Learning to Read a Binding Site: One Small Protein Against an IrrE N-terminal-like Domain

A tyrosine stands out on this target's surface. It sits in the middle of a short strand, and its broad aromatic ring, which is greasy but tipped with a polar hydroxyl, offers a partner both a face to rest on and a group to bond with. The target is an IrrE N-terminal-like domain-containing protein from Alphaproteobacteria, and the partner is a minibinder of 66 residues. The structures and the verdicts here are all computed, not measured: a model predicts each interface and judges how binding should change. Whether any of these designs truly binds is unknown.

Target sequence: MRETMMVAALARMPTSPRFPGETADSALEVIRRHQSAAPVDVGALARDLGINVYQDDLGRHVSGVLRRDEEIGGDSGYAIIVNSAHPPARKRFTVAHEIAHFVLHRGKAASGIEDDEFYRCLSNELEREANRYAAEILMPWPLVNRLQDDGKTELGTLSKALGVSKQALAIRLGLPYDQDWS
Starting binder sequence: MKKYLVRIPDSKGKLHEVEATVEPLKSNPKTFIVAYHSPELKMNVETLKTLDTENVEDVVEYLRSL

Predicted starting complex, target first:
């Protein structure tokens, strides 16, 4: 519980998010609340950001979609659809990846695209940024360090505890990783 | 909201018996939101099912027949 004056100050703040995660600061707070234990519950995280998570067959070329949809969206008006055919660790990474787009990129709607080459280059950078942010969501260093201190020091054991692929964890740790491990 | 015991496959095709809610979409009464806790993902998820019916019980029967 905050100090009486601090509680009153928060109650009097003129602008609060209309939903958790509407602003970058409020989204980061929600994310950090979910990172105290492994594996990070990306479903609960999405729900606290006002996002409904769906599974559907998206074919062989699509891992997931972040979509604004008033009918199937959560309190934020957004839904994540993850490819139902993918393995659990890949689905979890995809959800985190789409959460990254929600937090960082949802204001970049494609309306009024004037230069396909510009938007293609920007899209590649946004995807790289979303992947980095997804790794921060699923494998925050304080959590990773605590698991290693608890004896989970092998790639297989640590990746299982975090609920991520060995490849994702190897990239996070800066380790060489053979593609055949994925 | 009424919950039904239904069968849902995981990514390997293994069937899990779960409690689900089943409600039609407002925009298409033959498409149903099926909400459940996925044992595979250990989180709450939804899926959409479209059947040639507007009757929730028919959707539940279909899911139980898997």
């Amino acid at each position: 519980m905050r100090e009486t004056m601090m509680v009153a100050a928060l109650a009097r703040m003129p602008t609060s998010p209309r939903f958790p995660g509407e602003t970058a600061d409020s989204a980061l707070e929600v994310i950090r609340r979910h990172q105290s234990a492994a594996p990070v519950d990306v479903g609960a995280l999405a729900r606290d950001l006002g996002i409904n998570v769906y599974q559907d067959d998206l074919g062989r070329h699509v891992s997931g979609v972040l979509r604004r949809d008033e009918e199937i969206g959560g309190d934020s008006g957004y839904a994540i659809i993850v490819n139902s055919a993918h393995p659990p660790a890949r689905k979890r990474f995809t959800v985190a990846h789409e959460i990254a787009h929600f937090v960082l990129h949802r204001g970049k709607a494609a309306s009024g695209i004037e230069d396909d080459e510009f938007y293609r280059c920007l899209s590649n950078e946004l995807e790289r940024e979303a992947n980095r942010y997804a790794a921060e969501i699923l494998m925050p260093w304080p959590l990773v360090n605590r698991l290693q201190d608890d004896g989970k020091t092998e790639l297989g054991t640590l990746s299982k505890a975090l609920g991520v692929s060995k490849q994702a964890l190897a990239i996070r740790l800066g380790l060489p990783y053979d593609q055949d491990w994925s | 909201m009424k919950k039904y015991l239904v069968r849902i496959p995981d990514s390997k095709g293994k069937l899990h018996e779960v409690e689900a809610t089943v409600e039609p979409l407002k925009s298409n009464p033959k498409t149903f939101i099926v909400a459940y806790h996925s044992p595979e993902l250990k989180m709450n998820v939804e899926t959409l099912k479209t059947l040639d019916t507007e009757n929730v019980e028919d959707v539940v029967e279909y899911l139980r027949s898997l």

The tyrosine is Y54, and its strand runs from N52 to D56. In the starting model, strand 4 of the binder pairs with it: the backbone of binder E46 bonds with the backbones of target V53 and Q55, while the side chains of E46 and L48 lie against Y54. Nearby, binder Y36 hydrogen-bonds to target Q55. Binder L41 rests on target Q55, P88 and K91, and its neighbor E40 forms a salt bridge with K91. At another edge, the binder loop holding L25, K26 and S27 meets target E71. Binder M43 covers target V42 and G43.

Each design below changes the parent sequence, meaning the best one so far. Before reading each answer, it is worth asking what the new side chain can still do.

What happens with Y to W at position 36, on strand 3 of the binder?

Prediction: the modelled interface deteriorates badly, so the parent sequence stays unchanged. Y36 had a hydrogen bond to target Q55. With W36 the model finds no placement it can trust, so no new contacts can be read. Tryptophan is aromatic too, but it is bulkier and lacks tyrosine's hydroxyl, which probably matters beside a polar glutamine.

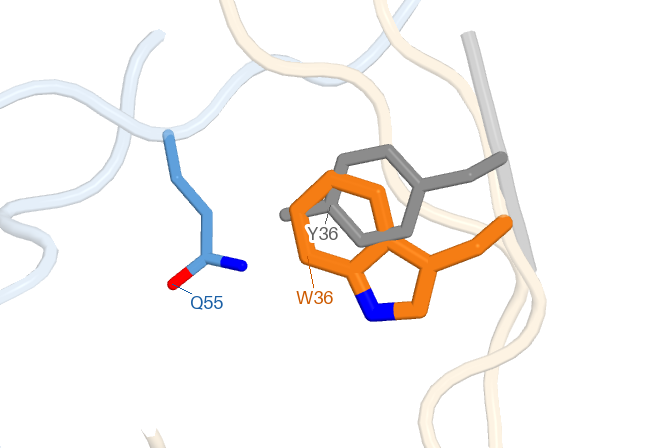
Close-up of Y to W at position 36, with the old side chain in gray, the new one in orange and target residue Q55 in blue. Only one of the repeated predictions is pictured each time, with dashes for its possible hydrogen bonds; only those that persist from model to model count as bonds in the text.

Could L to M at position 48, on strand 4, serve as well as the original?

Prediction: this substitution is computed to be unfavorable, and the parent sequence is kept. L48 lay against the ring of target Y54, whereas M48 only grazes it. Both side chains are nonpolar, so the loss may come from the different shape of methionine's longer, unbranched chain.

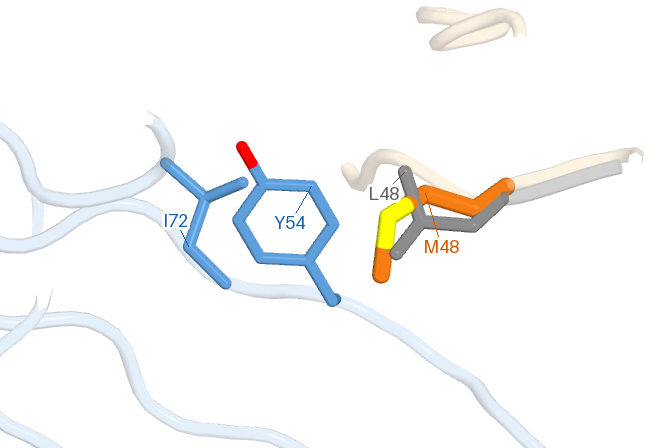
Close-up of L to M at position 48, with target residues Y54 and I72.

What about an aromatic residue at the same place, L to Y at position 48?

Prediction: it is expected to hurt a great deal, and L48 remains. The contact between L48 and target Y54 cannot be compared with a new one, because the variant has no dependable modelled pose. Tyrosine is larger than leucine and carries a polar hydroxyl, so it may simply fit poorly here.

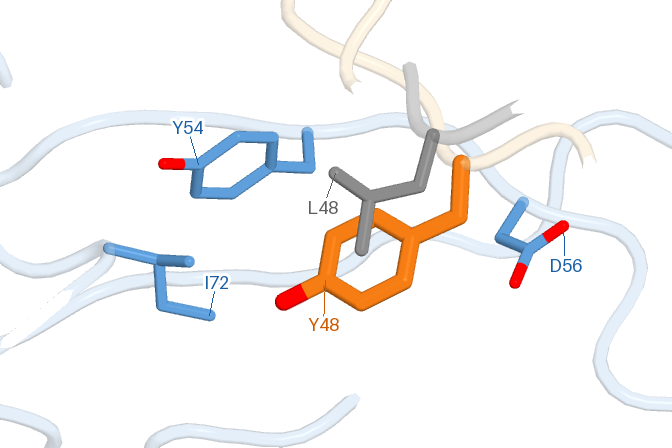
Close-up of L to Y at position 48, with target residues Y54, D56 and I72.

Does Y to R at position 36 give strand 3 a better polar group?

Prediction: the substitution is computed to be strongly unfavorable, and the parent sequence does not change. Y36 bonded to target Q55, and for R36 the model offers no reliable arrangement. Arginine can also form hydrogen bonds, but it replaces a neutral aromatic ring with a charged, flexible chain, a likely reason for the loss.

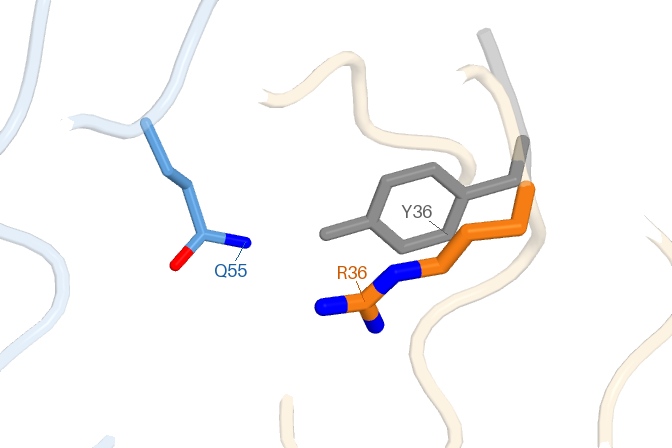
Close-up of Y to R at position 36, with target residue Q55.

What does E to L at position 40, in the loop before strand 4, do?

Prediction: the modelled interface becomes much worse, and E40 is retained. That glutamate rested on target P88 and formed a salt bridge with target K91. No trustworthy pose emerges for L40. Leucine has no charge with which to answer the lysine, which plausibly accounts for much of the damage.

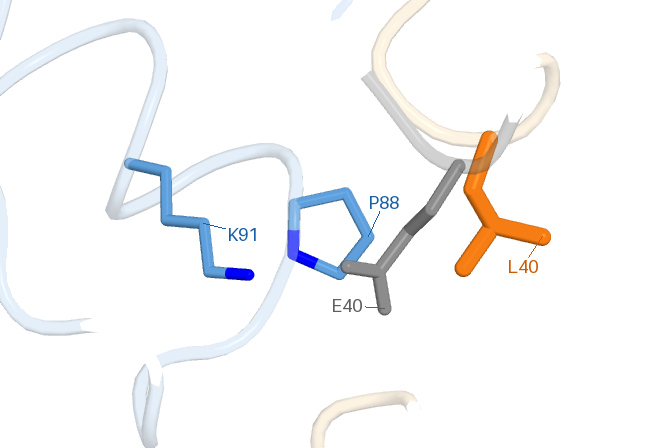
Close-up of E to L at position 40, with target residues P88 and K91.

Is S to P at position 11, in a loop of the binder, a harmless change?

Prediction: it is expected to hurt badly, and the parent sequence stands. S11 made only faint contact with the target, near the loop from S84 to P88 and K91, and the variant's position cannot be modelled with confidence. Such weak contacts do not explain so large a loss. Proline's rigid ring may disturb the binder loop itself, though that is only a guess.

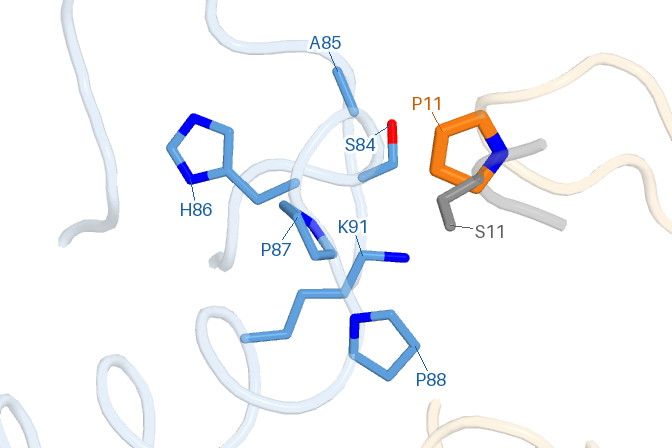
Close-up of S to P at position 11, with target residues S84, A85, H86, P87, P88 and K91.

How does L to K at position 41, next to E40, fare?

Prediction: this is computed to be highly unfavorable, so L41 stays. Leucine nestled against target Q55, P88 and K91, and the model cannot settle K41 convincingly. The new side chain puts a positive charge where the target already has one in K91, so repulsion is a reasonable inference.

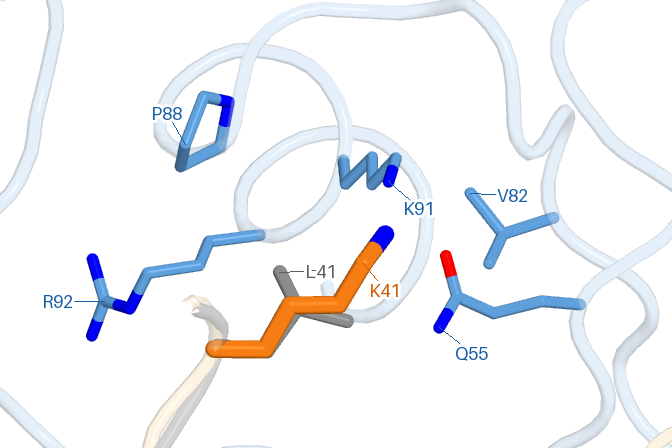
Close-up of L to K at position 41, with the variant laid onto the parent's pose and target residues Q55, V82, P88, K91 and R92.

What follows from I to P at position 33, on strand 3?

Prediction: the modelled interface deteriorates, and the parent sequence is left alone. Position 33 touches target Y54 only lightly before and after. Elsewhere, binder L25 gains a contact with target I72, but L41 loses its contact with Q55. Proline lacks the backbone hydrogen that strands use for pairing, so the harm may arise within the binder.

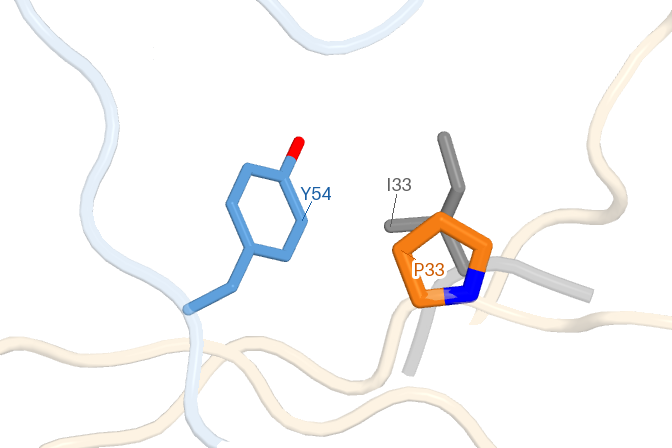
Close-up of I to P at position 33, with target residue Y54.

And N to E at position 44, on strand 4?

Prediction: the modelled interface improves, and E44 is carried forward into the parent sequence. The listed contacts hardly change: both N44 and E44 make just a light touch on target R47. Glutamate does bring a negative charge near a positive arginine, so a mild long-range attraction may contribute.

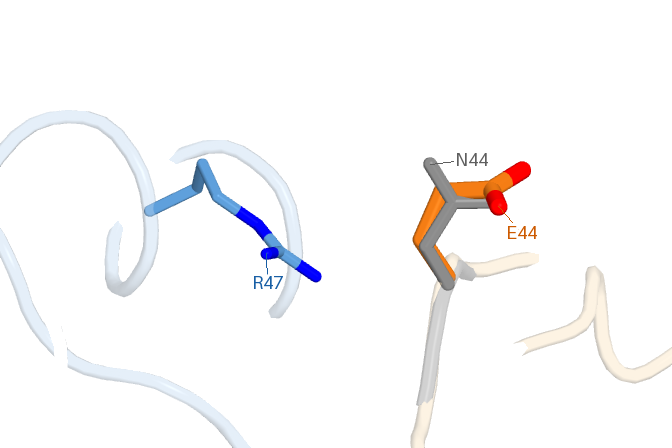
Close-up of N to E at position 44, with target residue R47.

With E44 in place, can strand 4 take E to D at position 46?

Prediction: this substitution is expected to hurt severely, and E46 is kept. D46 still meets target Y54 and keeps its backbone pairing with Q55, but it loses the contact with N52 and the pairing with V53. Farther off, binder E40 loses its salt bridge with target K91, and L41 comes away from Q55 and P88. New contacts do appear: L25 with I72, I33 with Y54, and the backbone of L48 with that of Q55. They do not make up for the losses. Aspartate keeps the charge but is shorter, so reach seems to matter.

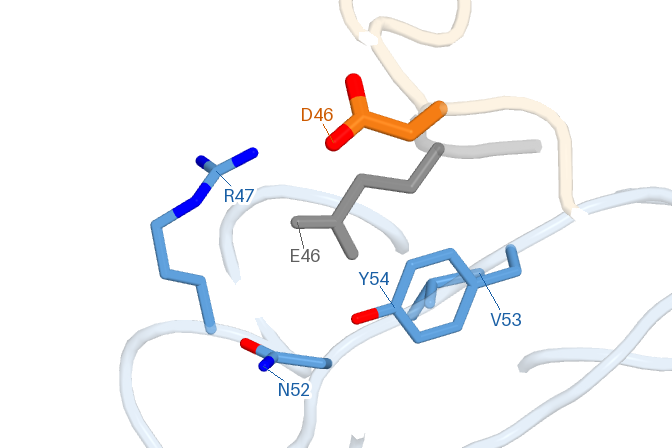
Close-up of E to D at position 46, with target residues R47, N52, V53 and Y54.

What does L to E at position 25, in the loop facing target E71, bring?

Prediction: it is computed to be very unfavorable, and L25 remains. The leucine rested against target E71, while E25 has no modelled pose worth trusting. Two negative side chains would now be neighbors, and their repulsion is the likeliest simple explanation.

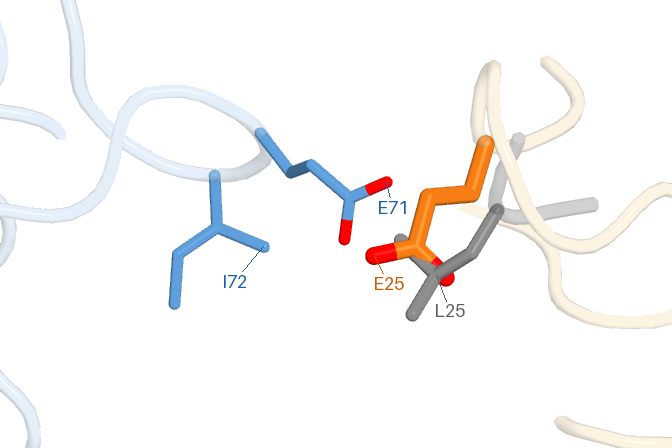
Close-up of L to E at position 25, with target residues E71 and I72.

Would E to P at position 40 suit the loop before strand 4?

Prediction: the modelled interface suffers greatly, and the parent sequence keeps its glutamate. E40 supplied the salt bridge to target K91 and a contact with P88, and the model gives no firm placement for P40. As with leucine, the substitution removes the charge that paired with the lysine, a probable cause.

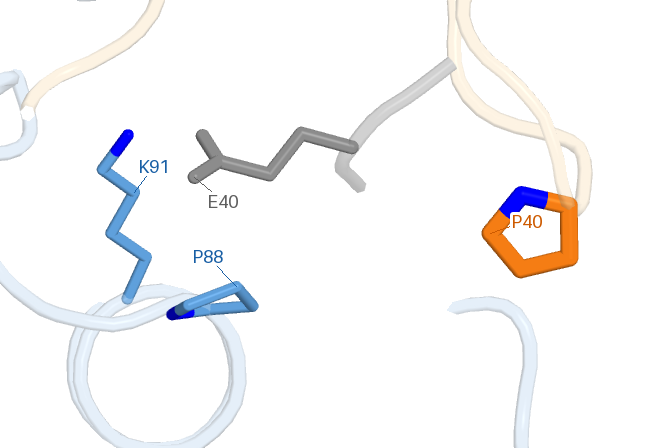
Close-up of E to P at position 40, with the variant laid onto the parent's pose and target residues P88 and K91.

What becomes of the neighboring position with L to P at position 41?

Prediction: this is expected to be heavily damaging, and L41 is retained. P41 holds no steady contact with the target, where leucine had touched Q55, P88 and K91. Binder E40 also leaves P88, M43 leaves G43, and T47 loses its side-chain bond to the backbone of Q55. S11 gains P88, L25 gains I72 and I33 gains Y54, without rescuing the design. Proline is smaller and stiffer than leucine, so it may be unable to fill the same space.

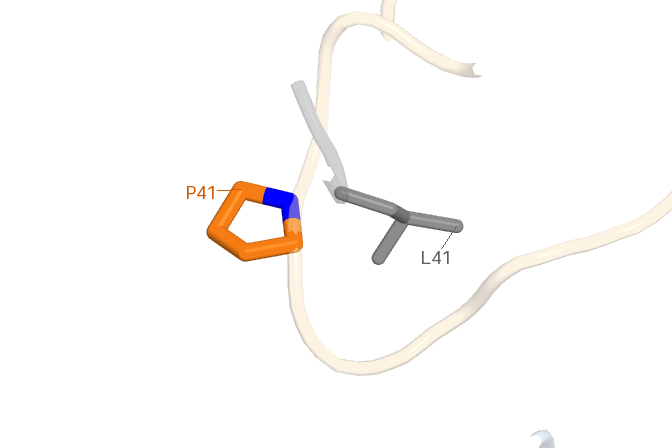
Close-up of L to P at position 41, with the parent binder laid onto the new pose and no target residue near enough to be drawn.

Does L to R at position 41 find a use for a longer side chain?

Prediction: the substitution is computed to be strongly unfavorable, and the parent sequence is unchanged. The leucine's contacts with target Q55, P88 and K91 have no reliable replacement, since R41 cannot be placed with confidence. Arginine, like lysine, sets a positive charge beside K91, which probably works against it.

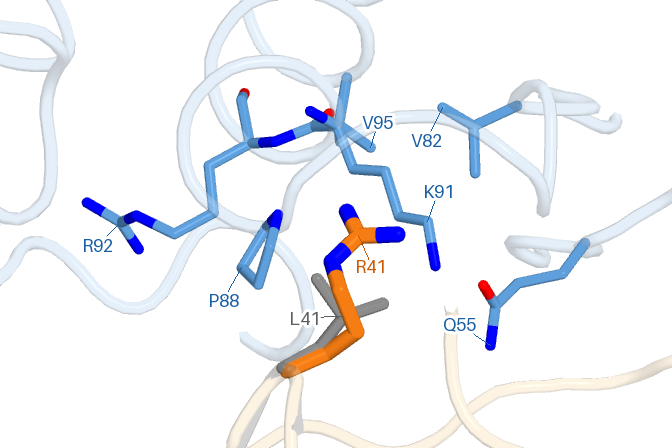
Close-up of L to R at position 41, with the variant laid onto the parent's pose and target residues Q55, V82, P88, K91, R92 and V95.

If charge matters at position 40, is E to D there a safe exchange?

Prediction: no, the modelled interface gets far worse, and E40 stays. The glutamate reached target K91 with a salt bridge and also touched P88. D40 yields no pose that can be relied on. Aspartate has the same charge on a shorter chain, which suggests that charge alone is not enough.

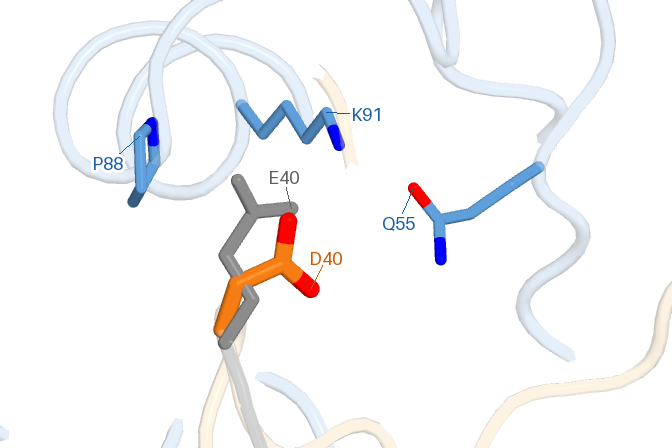
Close-up of E to D at position 40, with the variant laid onto the parent's pose and target residues Q55, P88 and K91.

What about K to N at position 42, on strand 4?

Prediction: this one is computed to be favorable, and N42 joins E44 in the parent sequence. Before and after, the residue has only a slight brush with target D41. The contacts do not explain the gain. Simple charge reasoning would even have favored the lysine near an aspartate.

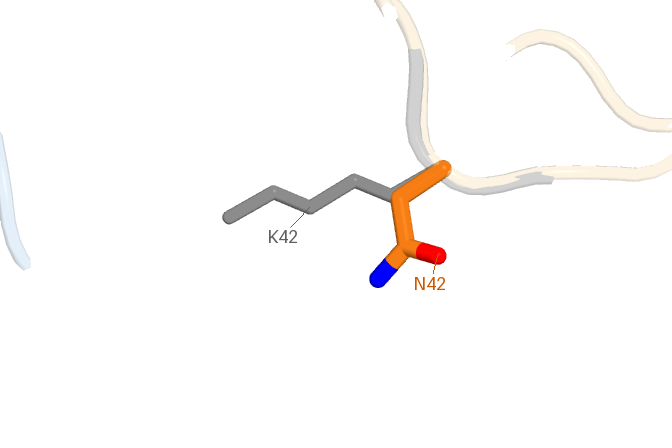
Close-up of K to N at position 42, with no target residue near enough to be drawn.

Now the strand's central glutamate: what does E to M at position 46 do?

Prediction: the modelled interface improves, and M46 is carried forward with E44 and N42. E46 had bonded to target Y54 as well as resting on it. M46 gives up that hydrogen bond but still lies on Y54, adds contact with N52, and keeps the backbone pairing with V53 and Q55. The backbone of L48 also gains a hydrogen bond to target D56. A long, nonpolar side chain probably suits the tyrosine's ring better than a charged one.

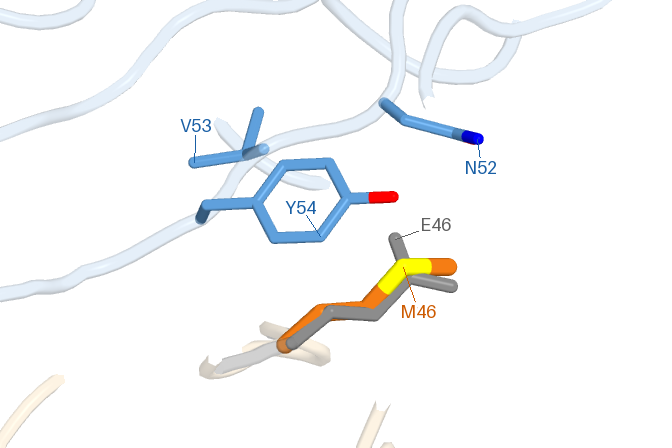
Close-up of E to M at position 46, with target residues N52, V53 and Y54.

In this altered setting, how does Y to W at position 36 turn out?

Prediction: it is expected to hurt severely, and Y36 remains in the parent sequence. This time the pose can be read: W36 scarcely meets target Q55, and the hydrogen bond is gone. Binder M43 gains contact with V53, but T47 and the backbone of L48 both lose their hydrogen bonds to D56. The missing hydroxyl and greater bulk of tryptophan again offer a plausible reason.

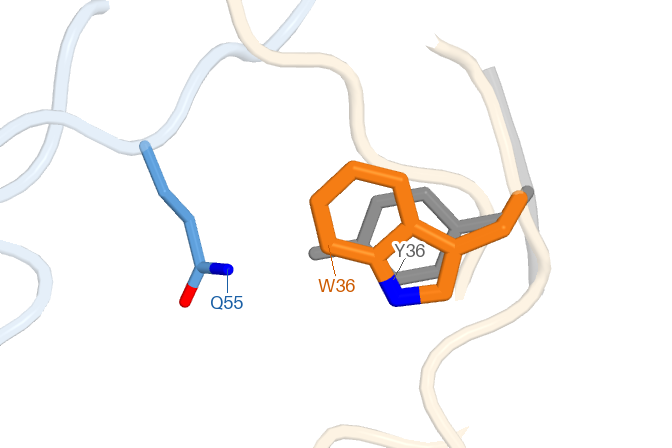
Close-up of Y to W at position 36, with target residue Q55.

The best design overall is therefore the parent sequence carrying N42, E44 and M46, and its modelled interface is computed to be far better than the starting one.

Final binder sequence: MKKYLVRIPDSKGKLHEVEATVEPLKSNPKTFIVAYHSPELNMEVMTLKTLDTENVEDVVEYLRSL

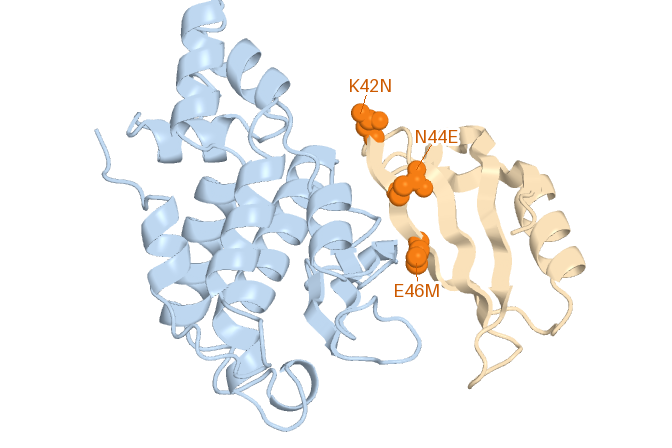
The whole final complex, with the target in pale blue, the binder in pale orange and the side chains that differ from the start shown as orange spheres.

What does this target want from a binder? Above all, the predictions favor a strand paired with target residues 52 to 56. At binder position 46, they favor a long side chain that can lie along Y54: methionine is preferred to glutamate, and the shorter aspartate is disfavored. At position 48, leucine is preferred to both methionine and tyrosine. At position 36, tyrosine, which combines a ring with a hydroxyl for Q55, outdoes tryptophan and arginine.

Around target K91, the predictions favor glutamate at position 40, with both its charge and its length, and an uncharged leucine at position 41. Lysine, arginine and proline all fare badly at 41. Facing E71, position 25 favors leucine over a second negative charge. The neighboring contacts of K26 and S27 with E71, and those of M43, V45 and T47 along the strand, hold in the final model, but no substitution tested them directly.

Two lessons are less certain. Glutamate at 44 may benefit from nearby R47, and asparagine at 42 is favored for reasons the contacts do not show. Proline is best avoided at the positions where it was tried, 11, 33, 40 and 41, even where the residue it replaces hardly meets the target. All of this is what a model expects, and only an experiment could show whether the binder holds on.